# Fitting an antibody to a charged, helical surface

How does an antibody grip a surface where oily side chains sit right beside charged ones? It has to shield the former from water while leaving the latter solvated or suitably paired. That is the problem posed by this target, a DUF3606 domain-containing protein from Variovorax.

Target sequence: MPQNQASSQAESIDVSSTRAVEDLARRFDATPEQIREAVKAVGSRVADVELHLKGTRSASNEQRVDSSP

Starting antibody Fv: VH: QVQLVQSGAEVKKPGSSVKVSCKASGGSLSNYFIHWVRQAPGQGLEWMGIILTVIGKIYYNQRFKGRVTITADESTSTAYMELSSLRSEDTAVYYCARSDDNISGSFVADVWGQGTLVTVSS VL: DIVMTQTPLSLSVTPGQPASISCRSSQSLLLSSGNNYLHWYLQKPGQSPQLLIYEASNRFSGVPDRFSGSGSGTDFTLKISRVEAEDVGVYYCMQTFELAFTFGQGTKLEIK

Backbone model:
Amino acid sequence: MPQNQASSQAESIDVSSTRAVEDLARRFDATPEQIREAVKAVGSRVADVELHLKGTRSASNEQRVDSSP
Amino acid sequence: QVQLVQSGAEVKKPGSSVKVSCKASGGSLSNYFIHWVRQAPGQGLEWMGIILTVIGKIYYNQRFKGRVTITADESTSTAYMELSSLRSEDTAVYYCARSDDNISGSFVADVWGQGTLVTVSS
Amino acid sequence: DIVMTQTPLSLSVTPGQPASISCRSSQSLLLSSGNNYLHWYLQKPGQSPQLLIYEASNRFSGVPDRFSGSGSGTDFTLKISRVEAEDVGVYYCMQTFELAFTFGQGTKLEIK
Repeated sequence: MPQNQASSQAESIDVSSTRAVEDLARRFDATPEQIREAVKAVGSRVADVELHLKGTRSASNEQRVDSSP
Repeated sequence: QVQLVQSGAEVKKPGSSVKVSCKASGGSLSNYFIHWVRQAPGQGLEWMGIILTVIGKIYYNQRFKGRVTITADESTSTAYMELSSLRSEDTAVYYCARSDDNISGSFVADVWGQGTLVTVSS
Repeated sequence: DIVMTQTPLSLSVTPGQPASISCRSSQSLLLSSGNNYLHWYLQKPGQSPQLLIYEASNRFSGVPDRFSGSGSGTDFTLKISRVEAEDVGVYYCMQTFELAFTFGQGTKLEIK
């Protein structure tokens, strides 16, 4: 019987799992490299990763949004 | 239930700064995304920025680059927005609003503060 | 920035009659996974905005079922099946597809 951790907790990505990274990349219309970069910048919480991608996945986004270090 | 309570109205002179506070009460970890939005009198809503309160990462609307500073103090559950070099055009009601991270991918603001009127007059 | 264009900017409705508000975005708000990052708010006179509809068609908790949202991609509609006096205010669409997030210019609803 699988553990119930995922059903009651904020979703996180395991960046050591190639499949998990590829699945998340497809989900957010990003590349695996963009997923790994986002995790380095904001940690492994999926909501944080997604927000980062909304501000960085194209060059024009970077020109419209200033982000803190 | 989560409530956002903002600091009171302010009257400021051109060239000065204002710092508006936004305190979350009754909240959970789900209030870690705080938007700032303003509304000039008789005008629409303008998004200013968002903070990921746990790690302090901030995304600013470039329209306000160099004039807006957004911060948070997680220990007091309070977010802050400071606007510098004020002009009369900055007269507006300033809102904070929370996004619940359980609505992943939406970043919709579901709880709003009451607003803080900032009047900039000479 | 993604430009959000609302039509009409103002409407006056007899109580009990339907109302329809359109929001058009300058680019698609649809992610390949099928989610539309378009939301609707109502700002009643003297109040903060309140969420009505999220992700194009999902009614937020406590919102009456006379409110419905539809559309996908670049064209979205908010409908009120029977307008009531408490529905007066300004309606805004908002996109959260990409930063910077943007709102439509608003649609003022009045009772005739």

HC and LC mark the antibody's heavy and light chains, each numbered sequentially. Every candidate is compared with the working design, the best one so far. The structures and outcomes are all model predictions, untested by experiment.

## Around the target's Leu51

LC Phe101, in CDR-L3, rests against the target's Leu51 and Lys54. Is LC F101R a gain or a loss for binding? A large loss, as predicted. No reliable pose emerges, so the new contacts are unknown, but a positive charge is probably unwelcome between a leucine and a lysine.

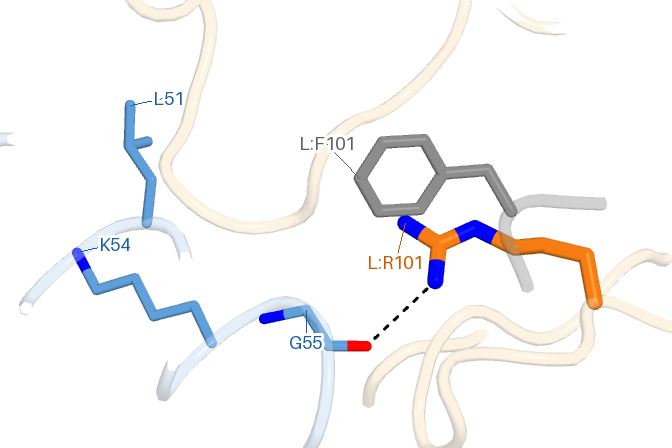
LC F101R, with the old side chain in gray, the new one in orange, and the target's Leu51, Lys54 and Gly55 in blue. Dashes in these pictures mark polar contacts in a single prediction; the text follows the consensus of the predictions, so the two can differ.

HC Leu52, in CDR-H2, lies against the target's Asp48 and Leu51. Would HC L52F be worth keeping? No, predicted binding declines. The complex cannot be placed with confidence, though the rigid ring may be too bulky for the space leucine fills.

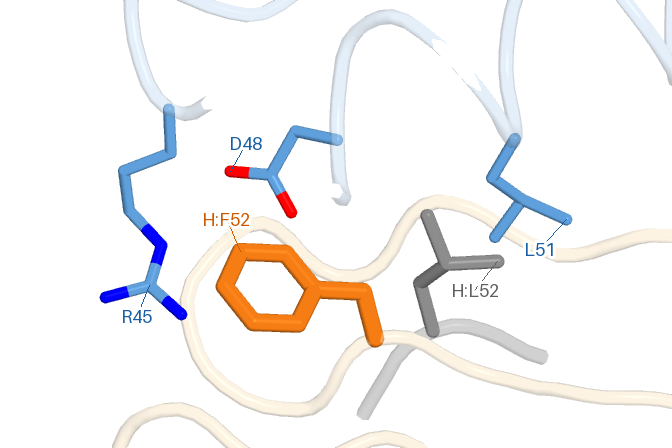
HC L52F beside the target's Arg45, Asp48 and Leu51.

## The edges of CDR-H1 and CDR-H2

HC Tyr32 has no lasting contact with the target. True or false: HC Y32F binds less tightly than the working design? False; modelled binding is roughly equal. Phenylalanine makes no steady contact either, so the hydroxyl seems to matter little. The starting design stays.

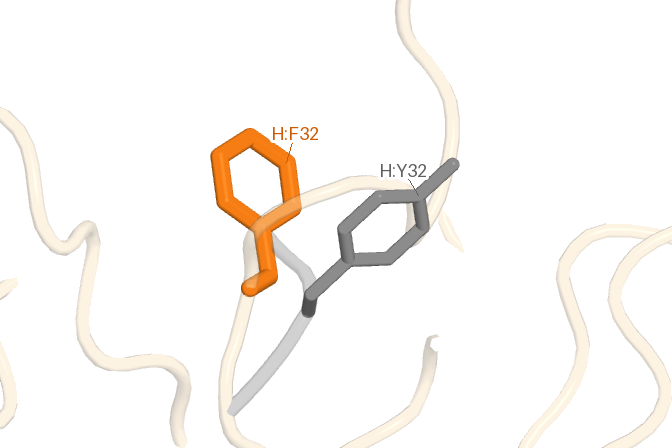
HC Y32F, with the old binder overlaid on the new pose and no target residue near enough to draw.

HC Val54 only grazes the target's Arg45. Does HC V54A help or hurt? It helps predicted binding, and this candidate becomes the working design. Alanine has no steady partner on the target, so the contacts do not explain the gain.

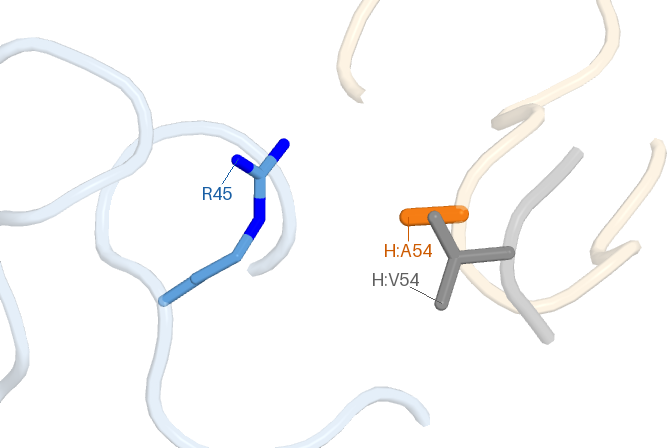
HC V54A near the target's Arg45.

## CDR-L1 and CDR-H1

LC Asn35 sits in CDR-L1 without consistently reaching the target. Is LC N35I worth adopting? Not especially; computed binding barely changes, and asparagine stays. Isoleucine also finds no stable contact, which suggests that its oily surface has nothing to cover.

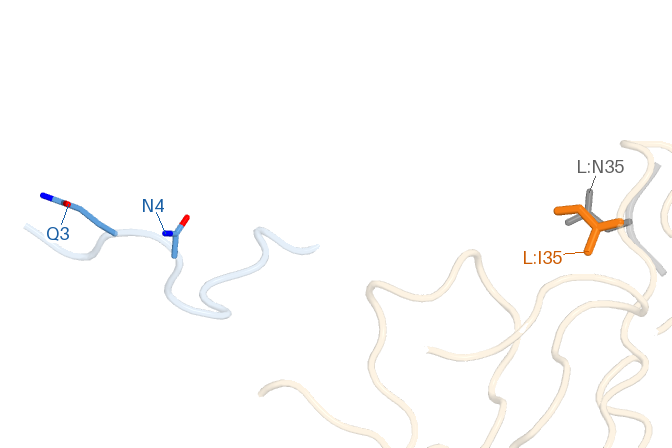
LC N35I with the target's Gln3 and Asn4.

LC Leu31 leans on the target's Phe28 and Asp29. Is it true that LC L31M loosens binding? No, the two are predicted to bind about equally, and leucine is retained. Methionine touches the same pair, while elsewhere HC Gln62 picks up the target's Val65. One medium-sized hydrophobic side chain apparently stands in for another.

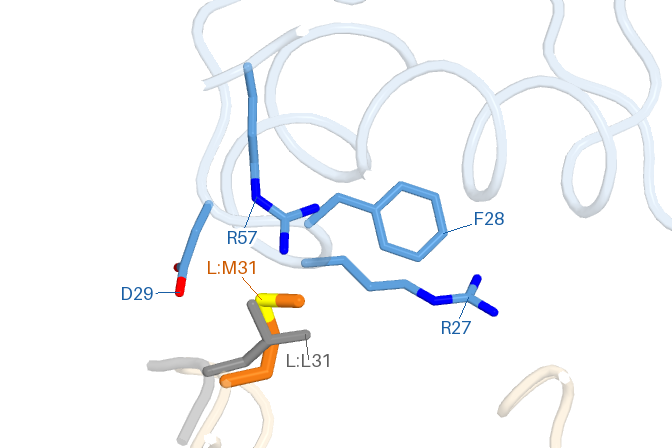
LC L31M among the target's Arg27, Phe28, Asp29 and Arg57.

HC Phe33, in CDR-H1, covers the target's Ala47 and Leu51. Is HC F33S a gain or a loss? A loss, by the prediction. Serine holds no steady contact, and a new one between HC Ile55 and the target's Asp48 does not make up the difference. A small polar group likely leaves this hydrophobic turn of helix poorly covered.

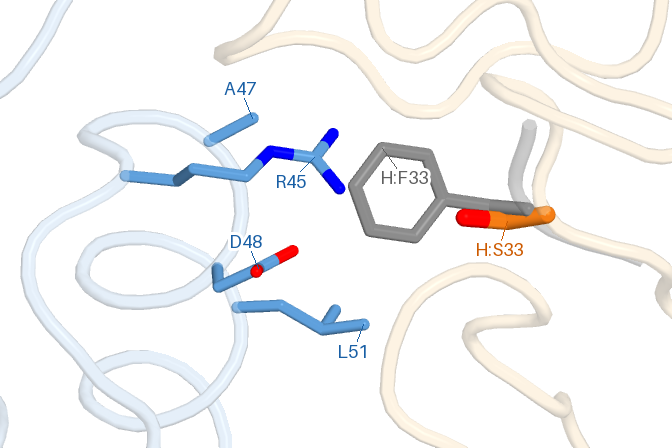
HC F33S with the target's Arg45, Ala47, Asp48 and Leu51.

Back at LC Leu31, against the target's Phe28 and Asp29, would LC L31Y be worth keeping? No, binding is expected to weaken. Tyrosine still touches Phe28, reaches the target's Arg57, and hydrogen bonds to both Lys54 and Arg57, but it gives up Asp29. Since leucine and methionine both hold Phe28 and Asp29, that fit may be worth more than added hydrogen bonds, which must compete with water.

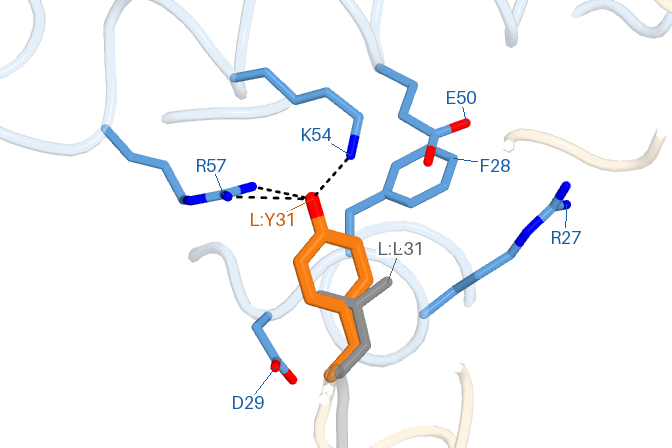
LC L31Y with the target's Phe28, Asp29, Lys54, Arg57 and their neighbours.

## The CDR3 loops and their surroundings

LC Leu30 makes no steady target contact. LC Leu99, in CDR-L3, nestles against the target's Leu51, Lys54, Gly55 and Val65, with a backbone-to-backbone hydrogen bond to Lys54. True or false: LC L30Q+L99F binds less tightly? False; it is predicted to bind more tightly, and both replacements join the working design.

LC Gln30 remains out of steady contact. LC Phe99 keeps the Leu51, Lys54 and Gly55 interactions, loses Val65 in this model, and adds a hydrogen bond from its backbone to the target's Asn61. The larger ring may seat the loop better, but neither replacement is tried alone, so the gain belongs to the pair.

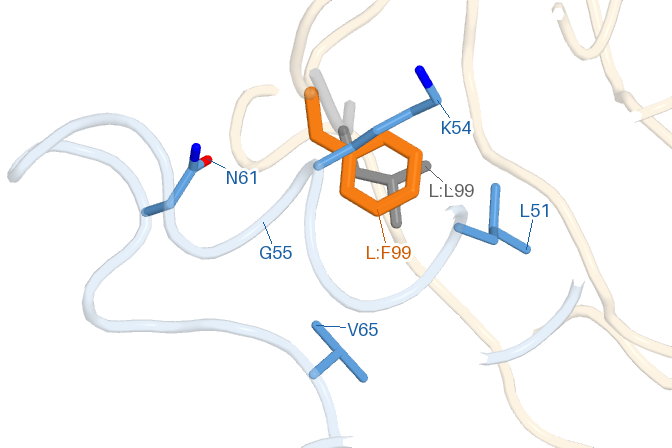
LC L99F among the target's Leu51, Lys54, Gly55, Asn61 and Val65.

HC Gly105, in CDR-H3, just brushes the target's Glu50 and Lys54. Is HC G105L a gain or a loss? Seemingly neither; the prediction is a wash, and glycine stays. Leucine reaches the target's Ala47, so there appears to be room for a side chain but little reward for filling it.

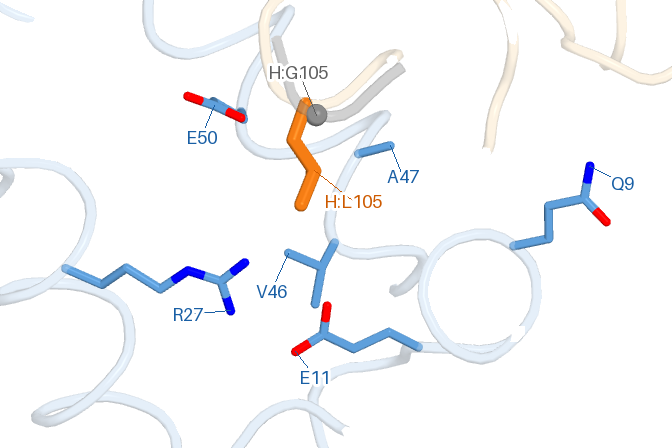
HC G105L with the target's Gln9, Glu11, Arg27, Val46, Ala47 and Glu50.

HC Phe33 still covers the target's Ala47 and Leu51, while LC Phe101 now rests on Lys54. Should HC F33L + LC F101W be adopted? No, predicted binding falls sharply. There is no trustworthy pose to inspect. Removing one ring and enlarging another could spoil the fit around the helix, though the two effects cannot be separated.

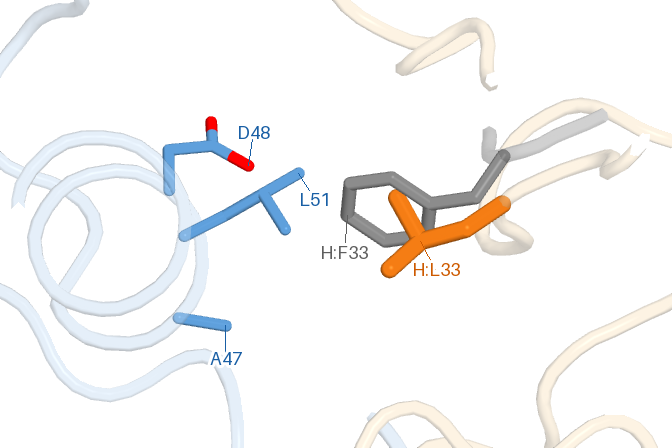
HC F33L beside the target's Ala47, Asp48 and Leu51.

HC Ile103, in CDR-H3, has no regular partner on the target. True or false: HC I103S weakens binding? False; computed binding is about level, and the working design is unchanged. Serine has no partner either, which may be why such a large change in polarity matters so little.

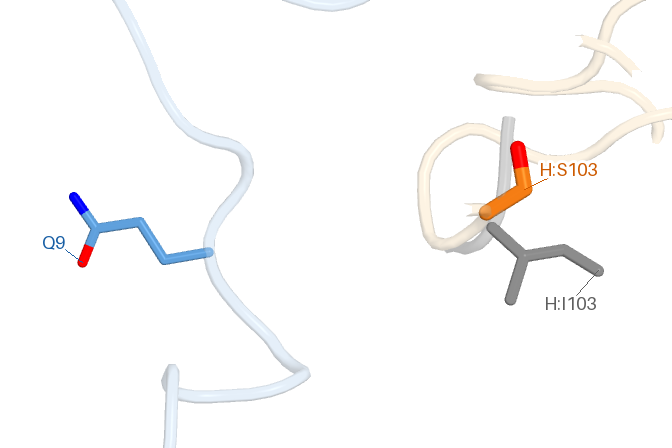
HC I103S near the target's Gln9.

## Charged residues along the site

HC Phe33 meets the target's Ala47 and Leu51, with Asp48 close by. Is HC F33Y a gain or a loss? A predicted gain, and it is carried forward. Tyrosine keeps Leu51, lets go of Ala47 and hydrogen bonds to Asp48. Serine also offers a hydroxyl but fares worse here, so the likely advantage is a ring that covers the leucine while holding its hydroxyl within reach of the acid.

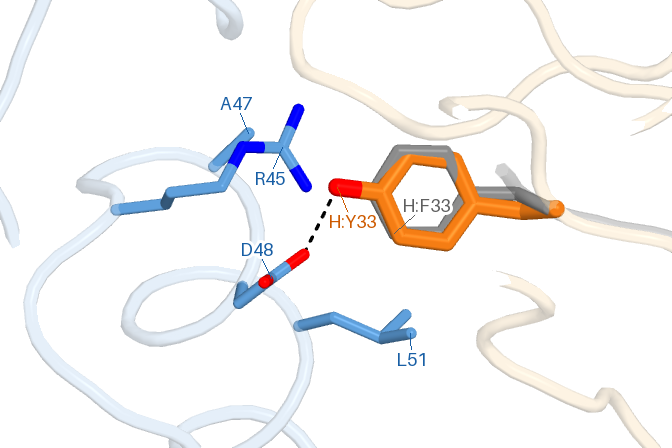
HC F33Y with the target's Arg45, Ala47, Asp48 and Leu51.

HC Gly105 now skims only the target's Glu50, and LC Glu98 lies against its Arg57. Would HC G105A + LC E98S be worth keeping? No, modelled binding declines steeply. HC Ala105 makes only glancing contact with the target's Ser8 and Glu50, as does LC Ser98 with Lys54, Arg57 and Ser58. Losing an acid beside basic residues is a plausible cause, especially as leucine is tolerated at HC position 105. That tolerance comes from an earlier working design, however, and neither replacement is isolated.

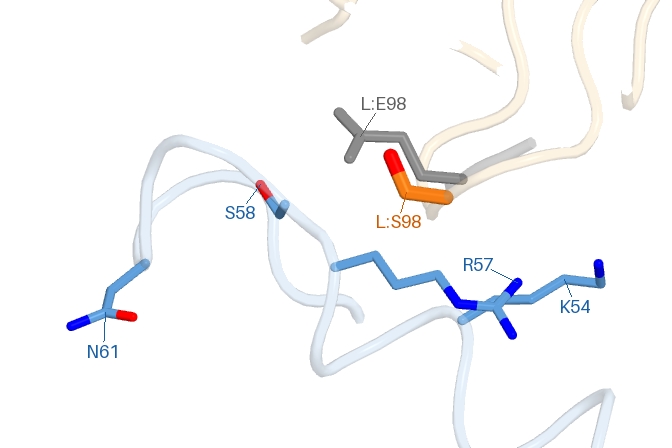
LC E98S among the target's Lys54, Arg57, Ser58 and Asn61.

LC Phe97 presses against the target's Arg57 and hydrogen bonds to it through its own backbone. True or false: LC F97E binds less tightly? True, according to the prediction. Glutamate forms a salt bridge and a backbone hydrogen bond with the target's Lys54 instead, and the antibody shifts position.

HC Tyr33 gains contact with the target's Ala47 and a hydrogen bond to the Asp48 backbone. HC Tyr59 reaches the target's Gly55 but loses its hydrogen bond to His52. HC Gln62 also parts from the target's Arg64, and LC Leu31 from Asp29. The new charge pair apparently does not repay the disturbance.

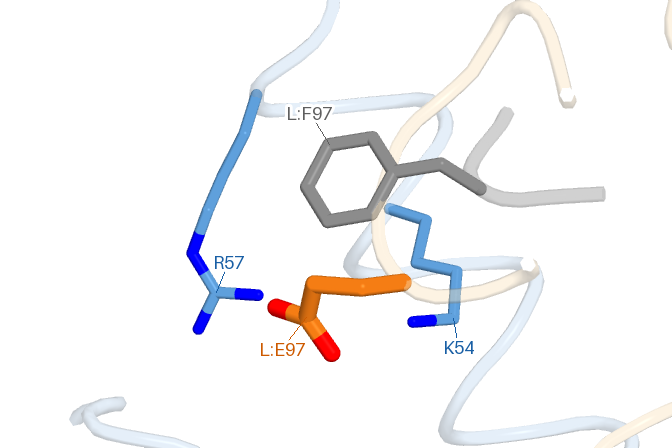
LC F97E beside the target's Lys54 and Arg57.

## The whole interface

The best design combines HC V54A+F33Y with LC L30Q+L99F. Its predicted binding is far better than that of the start, and the modelled interface carries moderate confidence.

Final sequence: VH: QVQLVQSGAEVKKPGSSVKVSCKASGGSLSNYYIHWVRQAPGQGLEWMGIILTAIGKIYYNQRFKGRVTITADESTSTAYMELSSLRSEDTAVYYCARSDDNISGSFVADVWGQGTLVTVSS VL: DIVMTQTPLSLSVTPGQPASISCRSSQSLQLSSGNNYLHWYLQKPGQSPQLLIYEASNRFSGVPDRFSGSGSGTDFTLKISRVEAEDVGVYYCMQTFEFAFTFGQGTKLEIK

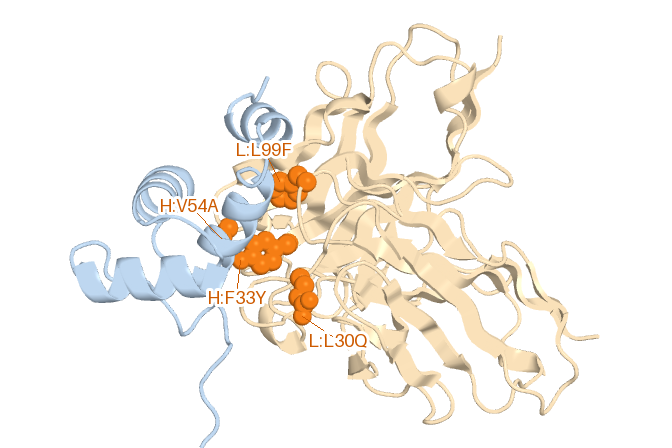
The final complex, with the target in pale blue, the binder in pale orange, and side chains that differ from the start as orange spheres.

The predictions favor a hydrophobic, largely aromatic collar around the target's Leu51 and Lys54. HC Tyr33, Ile50, Leu52, Tyr59 and Phe107 build it together with LC Phe99 and Phe101. Size appears to matter: leucine beats phenylalanine at HC position 52, whereas HC position 33 does best with a hydroxyl-bearing ring.

Around that collar, they favor well-placed polar partners: HC Tyr33 for the target's Asp48, HC Tyr59 for His52, LC Tyr37 for Glu50, LC Ser32 for Asp29 and LC Asp1 for Arg64. Leucine or methionine suits LC position 31, and alanine is preferred to valine at HC position 54. Beside the target's Arg57, the models support keeping LC Phe97 and, less certainly, LC Glu98.

They argue against arginine at LC position 101, against stripping the ring from HC position 33, and against trading established packing for a new hydrogen bond or salt bridge. On this surface, an added polar contact looks most useful when the side chain making it still covers the hydrophobic centre.